An arginine on a helix near the end of the target, a bacterial DNA-binding response regulator, stands out from the methionines, isoleucines and aromatic rings that make up much of the binding site. A helical minibinder of 79 residues lies across this surface, with its first helix making most of the contacts. All the structures and effects on binding described here come from computation, and none from experiment.

The target sequence is: MQKKVKIVIVEDEPISTAYLKKLIRETEIEHEIVAELDSVSDSVLFFGSDTEYDIIFMDIHLGDGTCFEILNTIKISKPIIFCTTFDTYAIEAFNYNSIDYILKPAKLNDIEDALSKYYSIKKVEEESYAHRMGKMMDTIAPKSYKKRFLIRTENKLNLVDVHNICCIYSEDGHTHLVDKSGKEYVIDFTLEKLEELLNPEFFFRINRKLTLNIDEIKSVEDYPNNRLIVELEHPVDLELVVSRNRVKDFKNWLKGIL

The starting binder sequence is: SEKDRVTPLDRNLFMMIFLAVAYYFGFTPQSVLDPENANRFLREIRRVEKVEGFTDKKIEVGMEMGKKFVEEMKKKARQ

A model of the two together, with the target as the first chain:
């Protein structure tokens, strides 16, 4: 029996959040607001955590991006009810047994209908939904380069912006991401896969084991056997040698030729 | 049959598909006044629904919802 609905609100306008909370309190449904999130960044961190929740009320536009940036970064396993002032996509009509979109200002009945529809969703349906949501986003999102990594370490989540990456290296079957502070993270991607995901304007695989960020290159020098060696602005304890067969492409890449 | 019944989560997924397709492919109320763009939108949501593995009966419902979504976009553009 599921009597208490755990609700997440994603909204960057405090007045809108307060009003939505007021309407939710006016329903007959027992609930708890477990998080009030006002940005893409905070939302990614929350949804990547182990905090339990049942349903999300989400605005499409946030101060630092859109809800789709959240969905593109993290897999969400729970239903999303959009509550927004923007009807750029003409959503007003979706009152045909669909209460997944609420045009602001919300009405009490809109909230009641949304909560009652999702009040009793079974756990098995939620697990299927999570997989389908992730697959849907992979199918629809245009091929765009990754902007962030969400990485779990021992007891915390780390959000790493790709612009803060110095280099990425492979060792003993593990891929290591090194940021500008020298901190390392193990990530679940191969260097081969990362070539597809990272913007080639900024990232180049210099050999089988190493990928560099162009913004971190301090100098490039000759190295025996027609190779090159690279020095980064933020030193790493690695020998950054461009393999012989990649030197021509590497030089072109430095010149802005992809 | 039971596998063909559209659930509340299925409807949520359909709505997510419409919004994501509209956002990523740049469909707007104004753009769908052009029948070619409206048809492109409908073809894209059908493609995604098939990849998601919805049954043919569920896709019928999703496509009816998608057509209503397009009609509301057109109404908005004319306001």
């Amino acid at each position: 029996m599921q009597k208490k609905v755990k609700i997440v609100i994603v909204e960057d306008e405090p007045i809108s959040t307060a009003y939505l909370k007021k309407l939710i309190r006016e329903t007959e449904i027992e609930h708890e607001i477990v998080a009030e999130l006002d940005s893409v960044s905070d939302s990614v961190l929350f949804f990547g955590s182990d905090t339990e929740y049942d349903i999300i009320f989400m605005d499409i536009h946030l101060g630092d991006g859109t809800c789709f940036e959240i969905l593109n970064t993290i897999k969400i396993s729970k239903p999303i009810i959009f509550c927004t002032t923007f009807d750029t996509y003409a959503i007003e009509a979706f009152n045909y047994n669909s209460i997944d979109y609420i045009l602001k200002p919300a009405k009490l009945n809109d909230i009641e209908d949304a909560l009652s529809k999702y009040y009793s969703i079974k756990k098995v349906e939620e697990e299927s939904y999570a997989h389908r949501m992730g697959k849907m986003m992979d199918t629809i999102a245009p091929k765009s380069y990754k902007k962030r990594f969400l990485i779990r370490t021992e007891n915390k989540l780390n959000l790493v912006d790709v612009h803060n990456i110095c280099c990425i290296y492979s060792e003993d079957g593990h891929t290591h991401l090194v940021d500008k502070s020298g901190k390392e993270y193990v990530i679940d991607f191969t260097l081969e896969k990362l070539e597809e995901l990272l913007n080639p304007e900024f990232f180049f695989r210099i050999n089988r084991k190493l990928t560099l960020n162009i913004d971190e290159i301090k100098s490039v020098e000759d190295y025996p056997n027609n190779r090159l060696i690279v020095e980064l602005e933020h030193p790493v304890d690695l020998e950054l040698v461009v393999s012989r067969n990649r030197v021509k492409d590497f030089k072109n890449w430095l010149k802005g030729i992809l | 049959s039971e596998k063909d019944r559209v659930t509340p989560l299925d409807r949520n997924l359909f709505m997510m598909i419409f919004l994501a397709v509209a956002y990523y492919f740049g469909f707007t109320p104004q753009s769908v006044l052009d029948p070619e763009n409206a048809n492109r939108f409908l073809r894209e949501i059908r493609r995604v629904e098939k990849v998601e593995g919805f049954t043919d009966k569920k896709i019928e419902v999703g496509m009816e919802m998608g057509k209503k979504f397009v009609e509301e976009m057109k109404k908005k553009a004319r306001q």

The arginine is target R132. Each mutant is made from the running best, initially the starting binder, and is compared with it.

The first mutant, V21→I, alters a helix 1 valine that rests against target I140. It is predicted to bind more tightly and becomes the running best. The isoleucine has the same partner, so its extra carbon probably improves the fit of an existing hydrophobic contact.

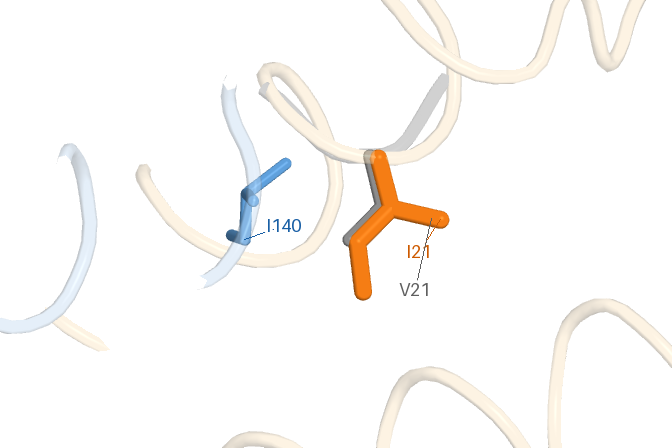
V21→I beside target I140, with the old side chain in gray, the new one in orange and target residues in blue. These views use one predicted model apiece and draw its polar contacts as dashes; the discussion ignores those that don't recur across predictions.

One turn along the helix, F25→K replaces a phenylalanine that only grazes target I140. Predicted binding is about the same, and the change is not kept. The lysine is just as marginal to I140, which suggests that this position lies far enough toward the edge to tolerate a charge.

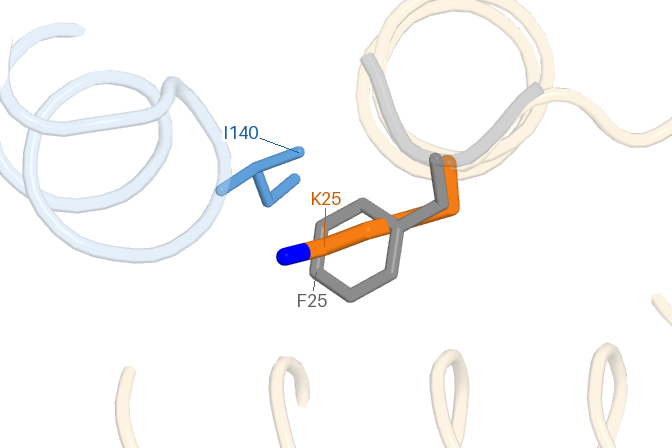
F25→K, shown with target I140.

In helix 4, E72→A shortens a glutamate that lies against target A93. The model finds this mutant more likely to bind, and it is carried forward. The alanine touches target F94 as well as A93, and binder E52 gains a backbone hydrogen bond to target R132, although binder M15 loses target Y101. A small nonpolar group plausibly suits the alanine and phenylalanine opposite it better than a carboxylate does.

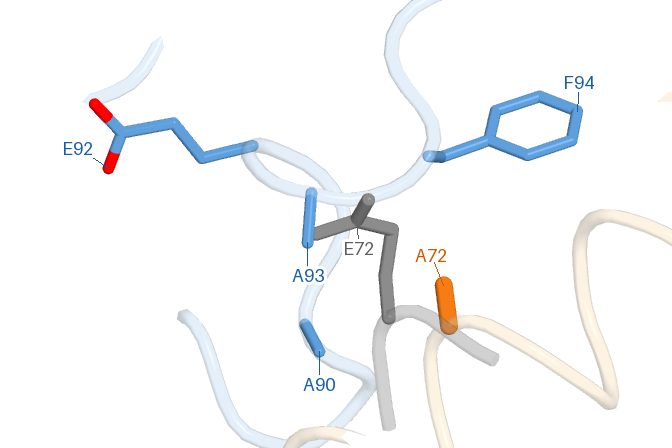
E72→A with target A90, E92, A93 and F94.

E52→R reverses a charge in helix 3, where the glutamate lies along target R132, K135 and M136, hydrogen bonding to R132 through its own backbone and also to the backbone of M136. Binding is predicted to be weaker. The new arginine makes only slight contact with R132, and binder V51 loses its backbone hydrogen bond to K135. Repulsion from these positively charged target residues is a likely cause.

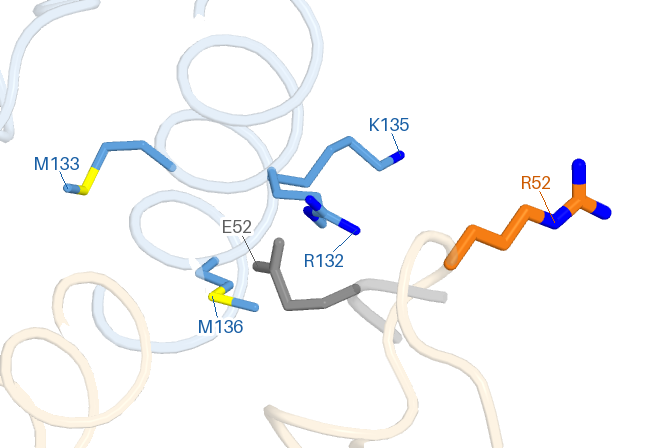
E52→R among target R132, M133, K135 and M136.

A20→Y puts a large ring in place of a helix 1 alanine that sits against target F68 and I140. By the model, this mutant is less likely to bind. The tyrosine keeps those partners, reaches target M137 and A141, and hydrogen bonds to target N72, but binder Y24 loses F68 and M137. The new ring appears to compete for space that its neighbor already fills, so added contacts at one position need not help the whole.

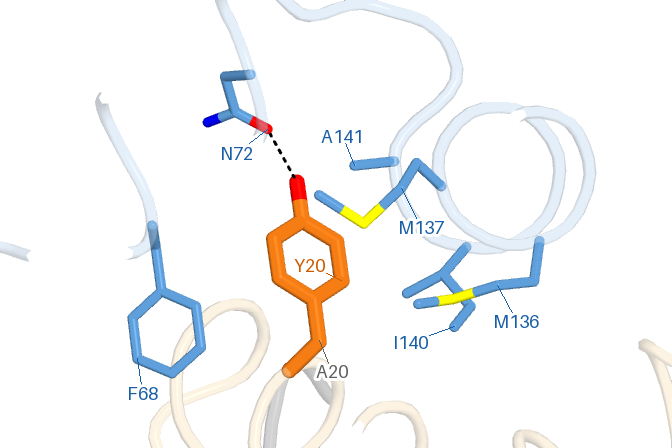
A20→Y with target F68, N72, M137, I140 and A141.

Near the start of helix 1, L9→M changes a leucine nestled among target P79, Y118, I121, E125 and Y129. The mutant is predicted to bind more weakly. Methionine retains these contacts except for E125, and farther away binder M73 loses target Y89. The branched leucine may fill this pocket better than a straight, more flexible chain.

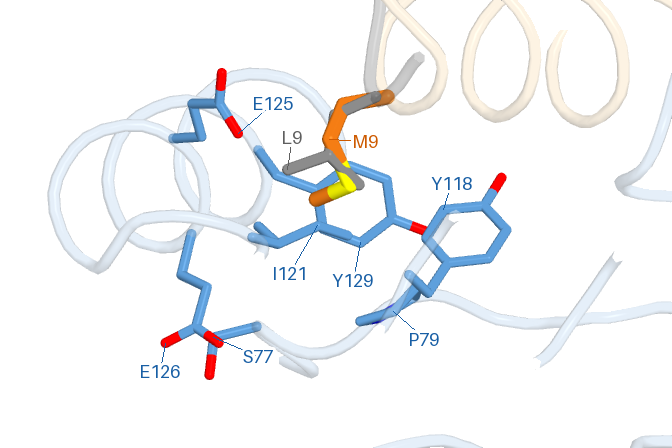
L9→M among target P79, Y118, I121, E125 and Y129.

L13→P replaces another helix 1 leucine, which meets target Y129, R132 and M133. This mutant is far less likely to bind, by the model, and no reliable placement on the target emerges. Proline lacks the amide hydrogen that a helix needs, so it probably distorts the main binding helix as well as removing the leucine's contacts.

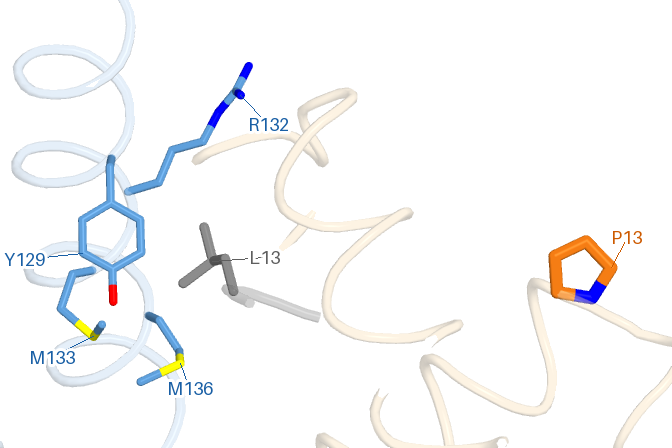
L13→P laid onto the earlier design's pose, with target Y129, R132, M133 and M136.

L13→A trims the same leucine, the partner of target Y129, R132 and M133, to a methyl group. Weaker binding is predicted. The alanine only brushes Y129 and M133, and binder Y24 loses target F68. Because alanine is well suited to helices, the result suggests that the leucine's bulk matters in its own right.

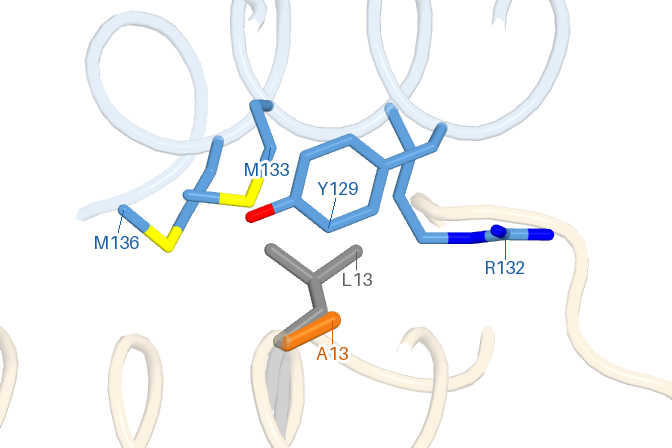
L13→A with target Y129, R132, M133 and M136.

Toward the other end of helix 1, Y23→L removes a tyrosine that lies against target T66 and F68 and hydrogen bonds to T66. The mutant is predicted to bind much more weakly. Leucine still touches F68 and picks up target Y89, but it leaves T66 altogether. Hydrophobic character alone seems inadequate here, perhaps because the site suits a longer, flat side chain with a polar tip.

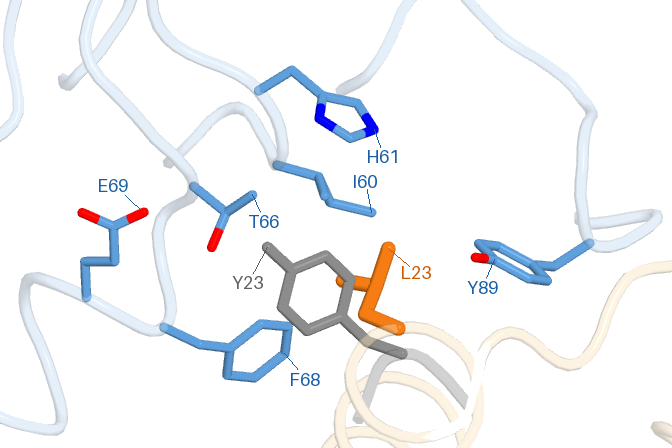
Y23→L with target I60, H61, T66, F68 and Y89.

K76→M neutralizes a helix 4 lysine that forms a salt bridge with target D87 and touches target T88 and A90. The model makes binding less likely. Methionine stays against D87 and A90 without the charge pairing, and binder N12 loses a hydrogen bond to target Y118. Holding a nonpolar chain beside the aspartate may be unfavorable.

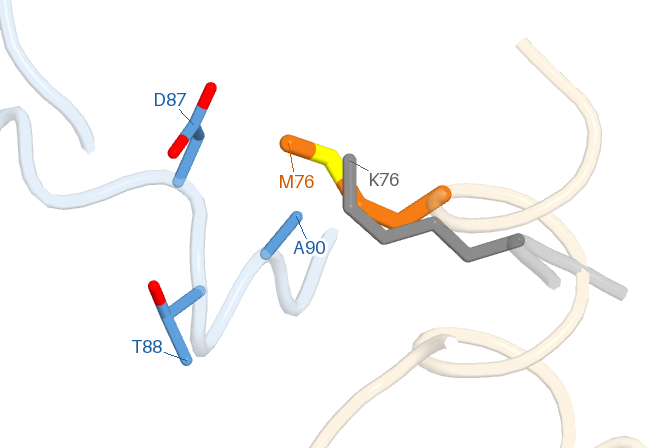
K76→M beside target D87, T88 and A90.

D10→A removes the helix 1 aspartate that forms a salt bridge with target R132. Binding becomes far less likely, by the model. The mutant has no dependable bound arrangement, so its contacts cannot be described. A reasonable inference is that the charge pair helps to position helix 1 and compensates the arginine where the binder covers it.

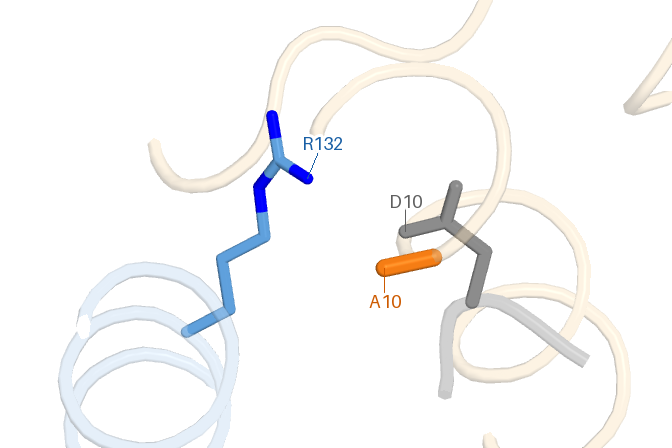
D10→A laid onto the earlier design's pose, with target R132.

Y23→Q exchanges the tyrosine that meets target T66 and F68 for a flexible polar residue. It is predicted to bind more weakly than the running best. Glutamine makes only glancing contact with target H61, T66 and Y89 and no longer rests on F68. The penalty is smaller than with leucine, which may reflect a partly polar site, but neither substitute reproduces the fit of the ring.

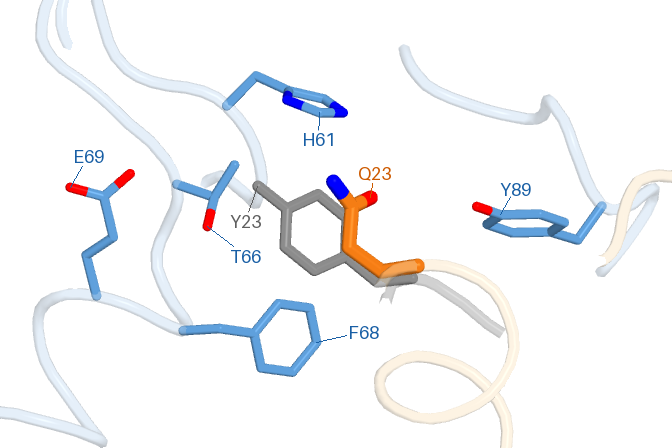
Y23→Q with target H61, T66, F68 and Y89.

K76→D reverses the charge of the lysine that pairs with target D87 and touches target T88 and A90. Predicted binding is essentially unchanged, and the running best keeps its lysine. The aspartate loses the salt bridge and scarcely reaches target A90 and E92, while binder K75 comes against target A93. The bridge therefore seems dispensable, and its loss alone is unlikely to explain the methionine result.

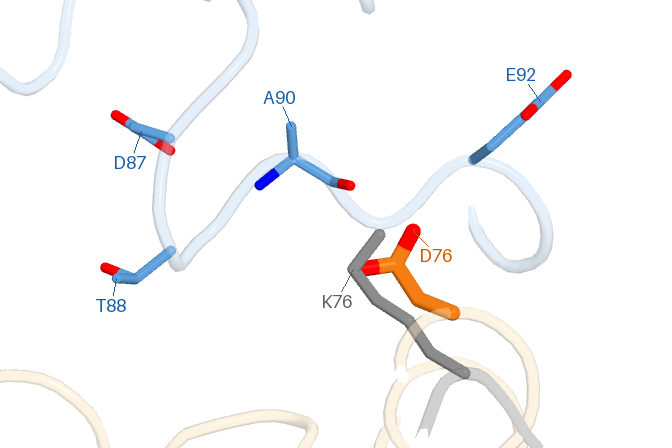
K76→D with target D87, T88, A90 and E92.

F25→I places a branched aliphatic residue where the phenylalanine skims target I140. This mutant is less likely to bind, by the model. Isoleucine has no consistent contact with the target, and the adjacent binder Y24 loses target F68. Since lysine is tolerated here, the cost may come from branching close to the backbone, which could disturb this part of the helix.

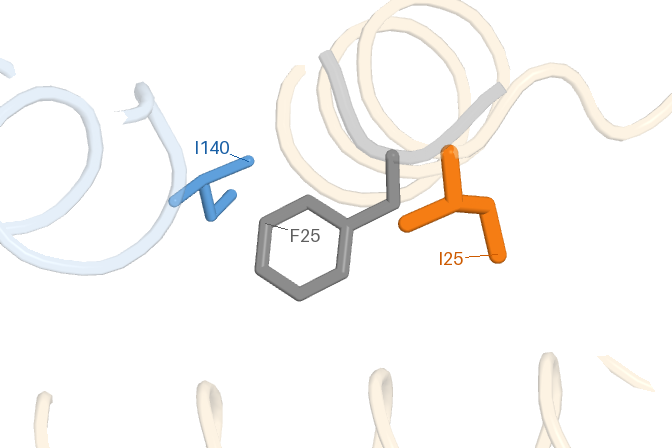
F25→I, shown with target I140.

E52→V puts a short nonpolar residue in place of the helix 3 glutamate lying along target R132, K135 and M136. The mutant is predicted to bind much more tightly and becomes the running best. Valine keeps those partners and the backbone hydrogen bond to R132, giving up the bond to the M136 backbone. Binder G53 gains a backbone hydrogen bond to R132, and binder A20 now touches M136. Taken with the arginine mutant, this suggests that the position faces a nonpolar patch, formed by the methionine and the hydrocarbon stems of R132 and K135, which prefers a compact neutral residue to either charge.

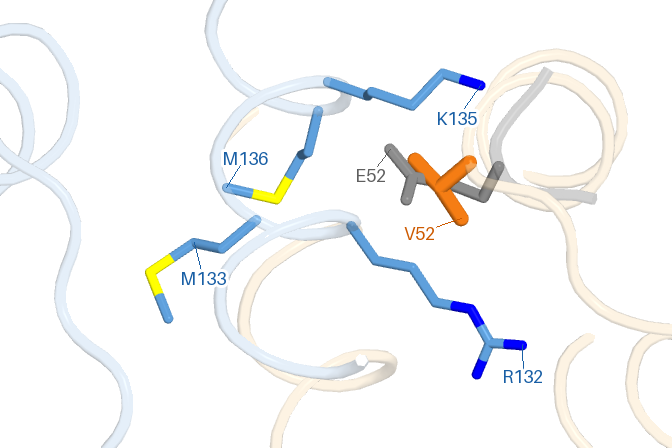
E52→V among target R132, M133, K135 and M136.

N12→H alters a helix 1 asparagine that hydrogen bonds to target D100, Y118 and Y129 and to the backbone of target I80. The prediction is for weaker binding. Histidine keeps the bonds to I80 and Y129 and adds contact with target P79, but the bonds to D100 and Y118 disappear. The ring probably cannot match the geometry with which the small amide serves this polar pocket.

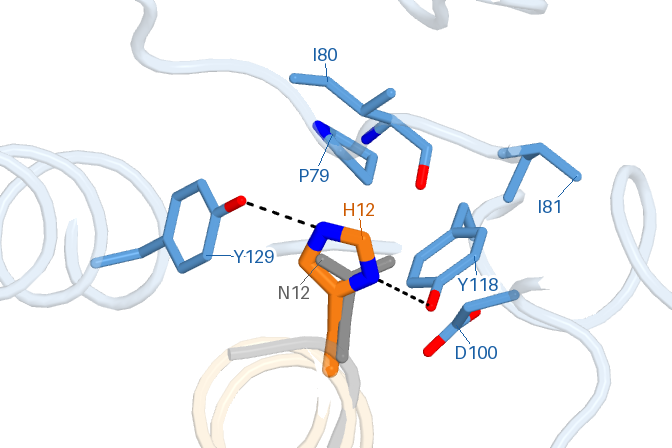
N12→H among target P79, I80, D100, Y118 and Y129.

L13→S substitutes a small polar residue for the leucine against target Y129, R132 and M133. Much weaker binding is predicted. The binder shifts on the target, leaving serine in faint contact with target K117 and Y129, and binder V52 and G53 lose their backbone hydrogen bonds to R132. Serine presumably adds polarity and a poorer helix preference to the loss of bulk seen with alanine.

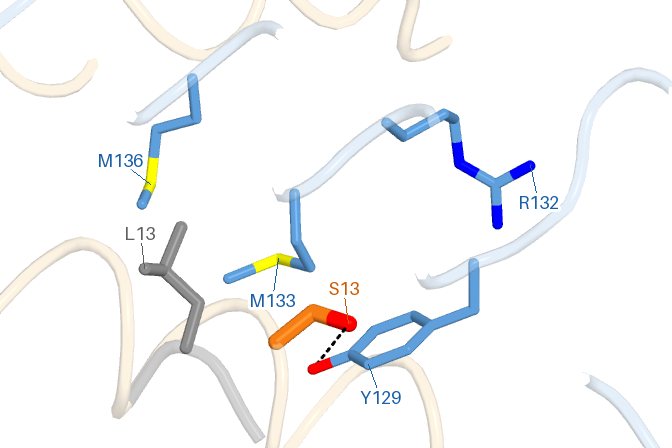
L13→S with target Y129, R132, M133 and M136.

The best design overall is V21→I + E72→A + E52→V. It is predicted to bind much more tightly than the starting binder, and its interface is modelled with confidence.

Its sequence is: SEKDRVTPLDRNLFMMIFLAIAYYFGFTPQSVLDPENANRFLREIRRVEKVVGFTDKKIEVGMEMGKKFVEAMKKKARQ

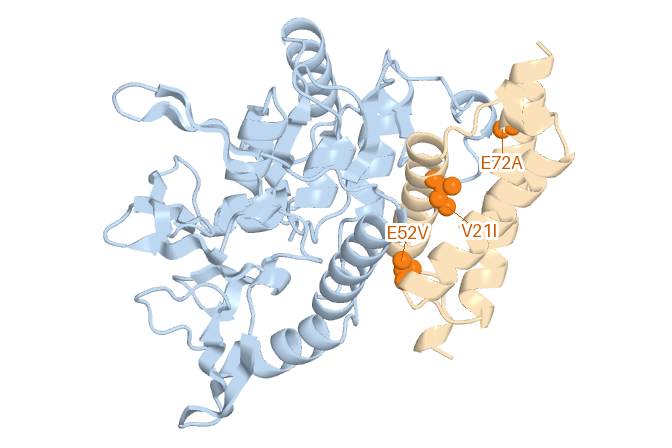
The whole final complex, with the target in pale blue, the binder in pale orange and the side chains that differ from the start as orange spheres.

For this target, the predictions favor a binder whose main helix combines hydrophobic side chains with well-placed polar ones. It should carry an aspartate at position 10 to pair with target R132, an asparagine at 12 for the pocket around target D100, leucines at 9 and 13 against target Y129, and a tyrosine at 23 against target T66 and F68. Binder M16, L19 and Y24 also cover much of the nonpolar surface, although no mutant tests them directly. Around this core, the model prefers isoleucine at 21 against target I140, alanine at 72 against target A93 and F94, and especially valine at 52 against target R132, K135 and M136.

The predictions disfavor small, polar or helix-breaking residues at binder position 13, loss of the acid at 10 or the ring at 23, methionine at 9, histidine at 12, a bulky ring at 20 and a positive charge at 52. The peripheral positions allow more freedom, though not for every residue: lysine at 25 and aspartate at 76 leave predicted binding about the same, whereas isoleucine at 25 and methionine at 76 are expected to weaken it.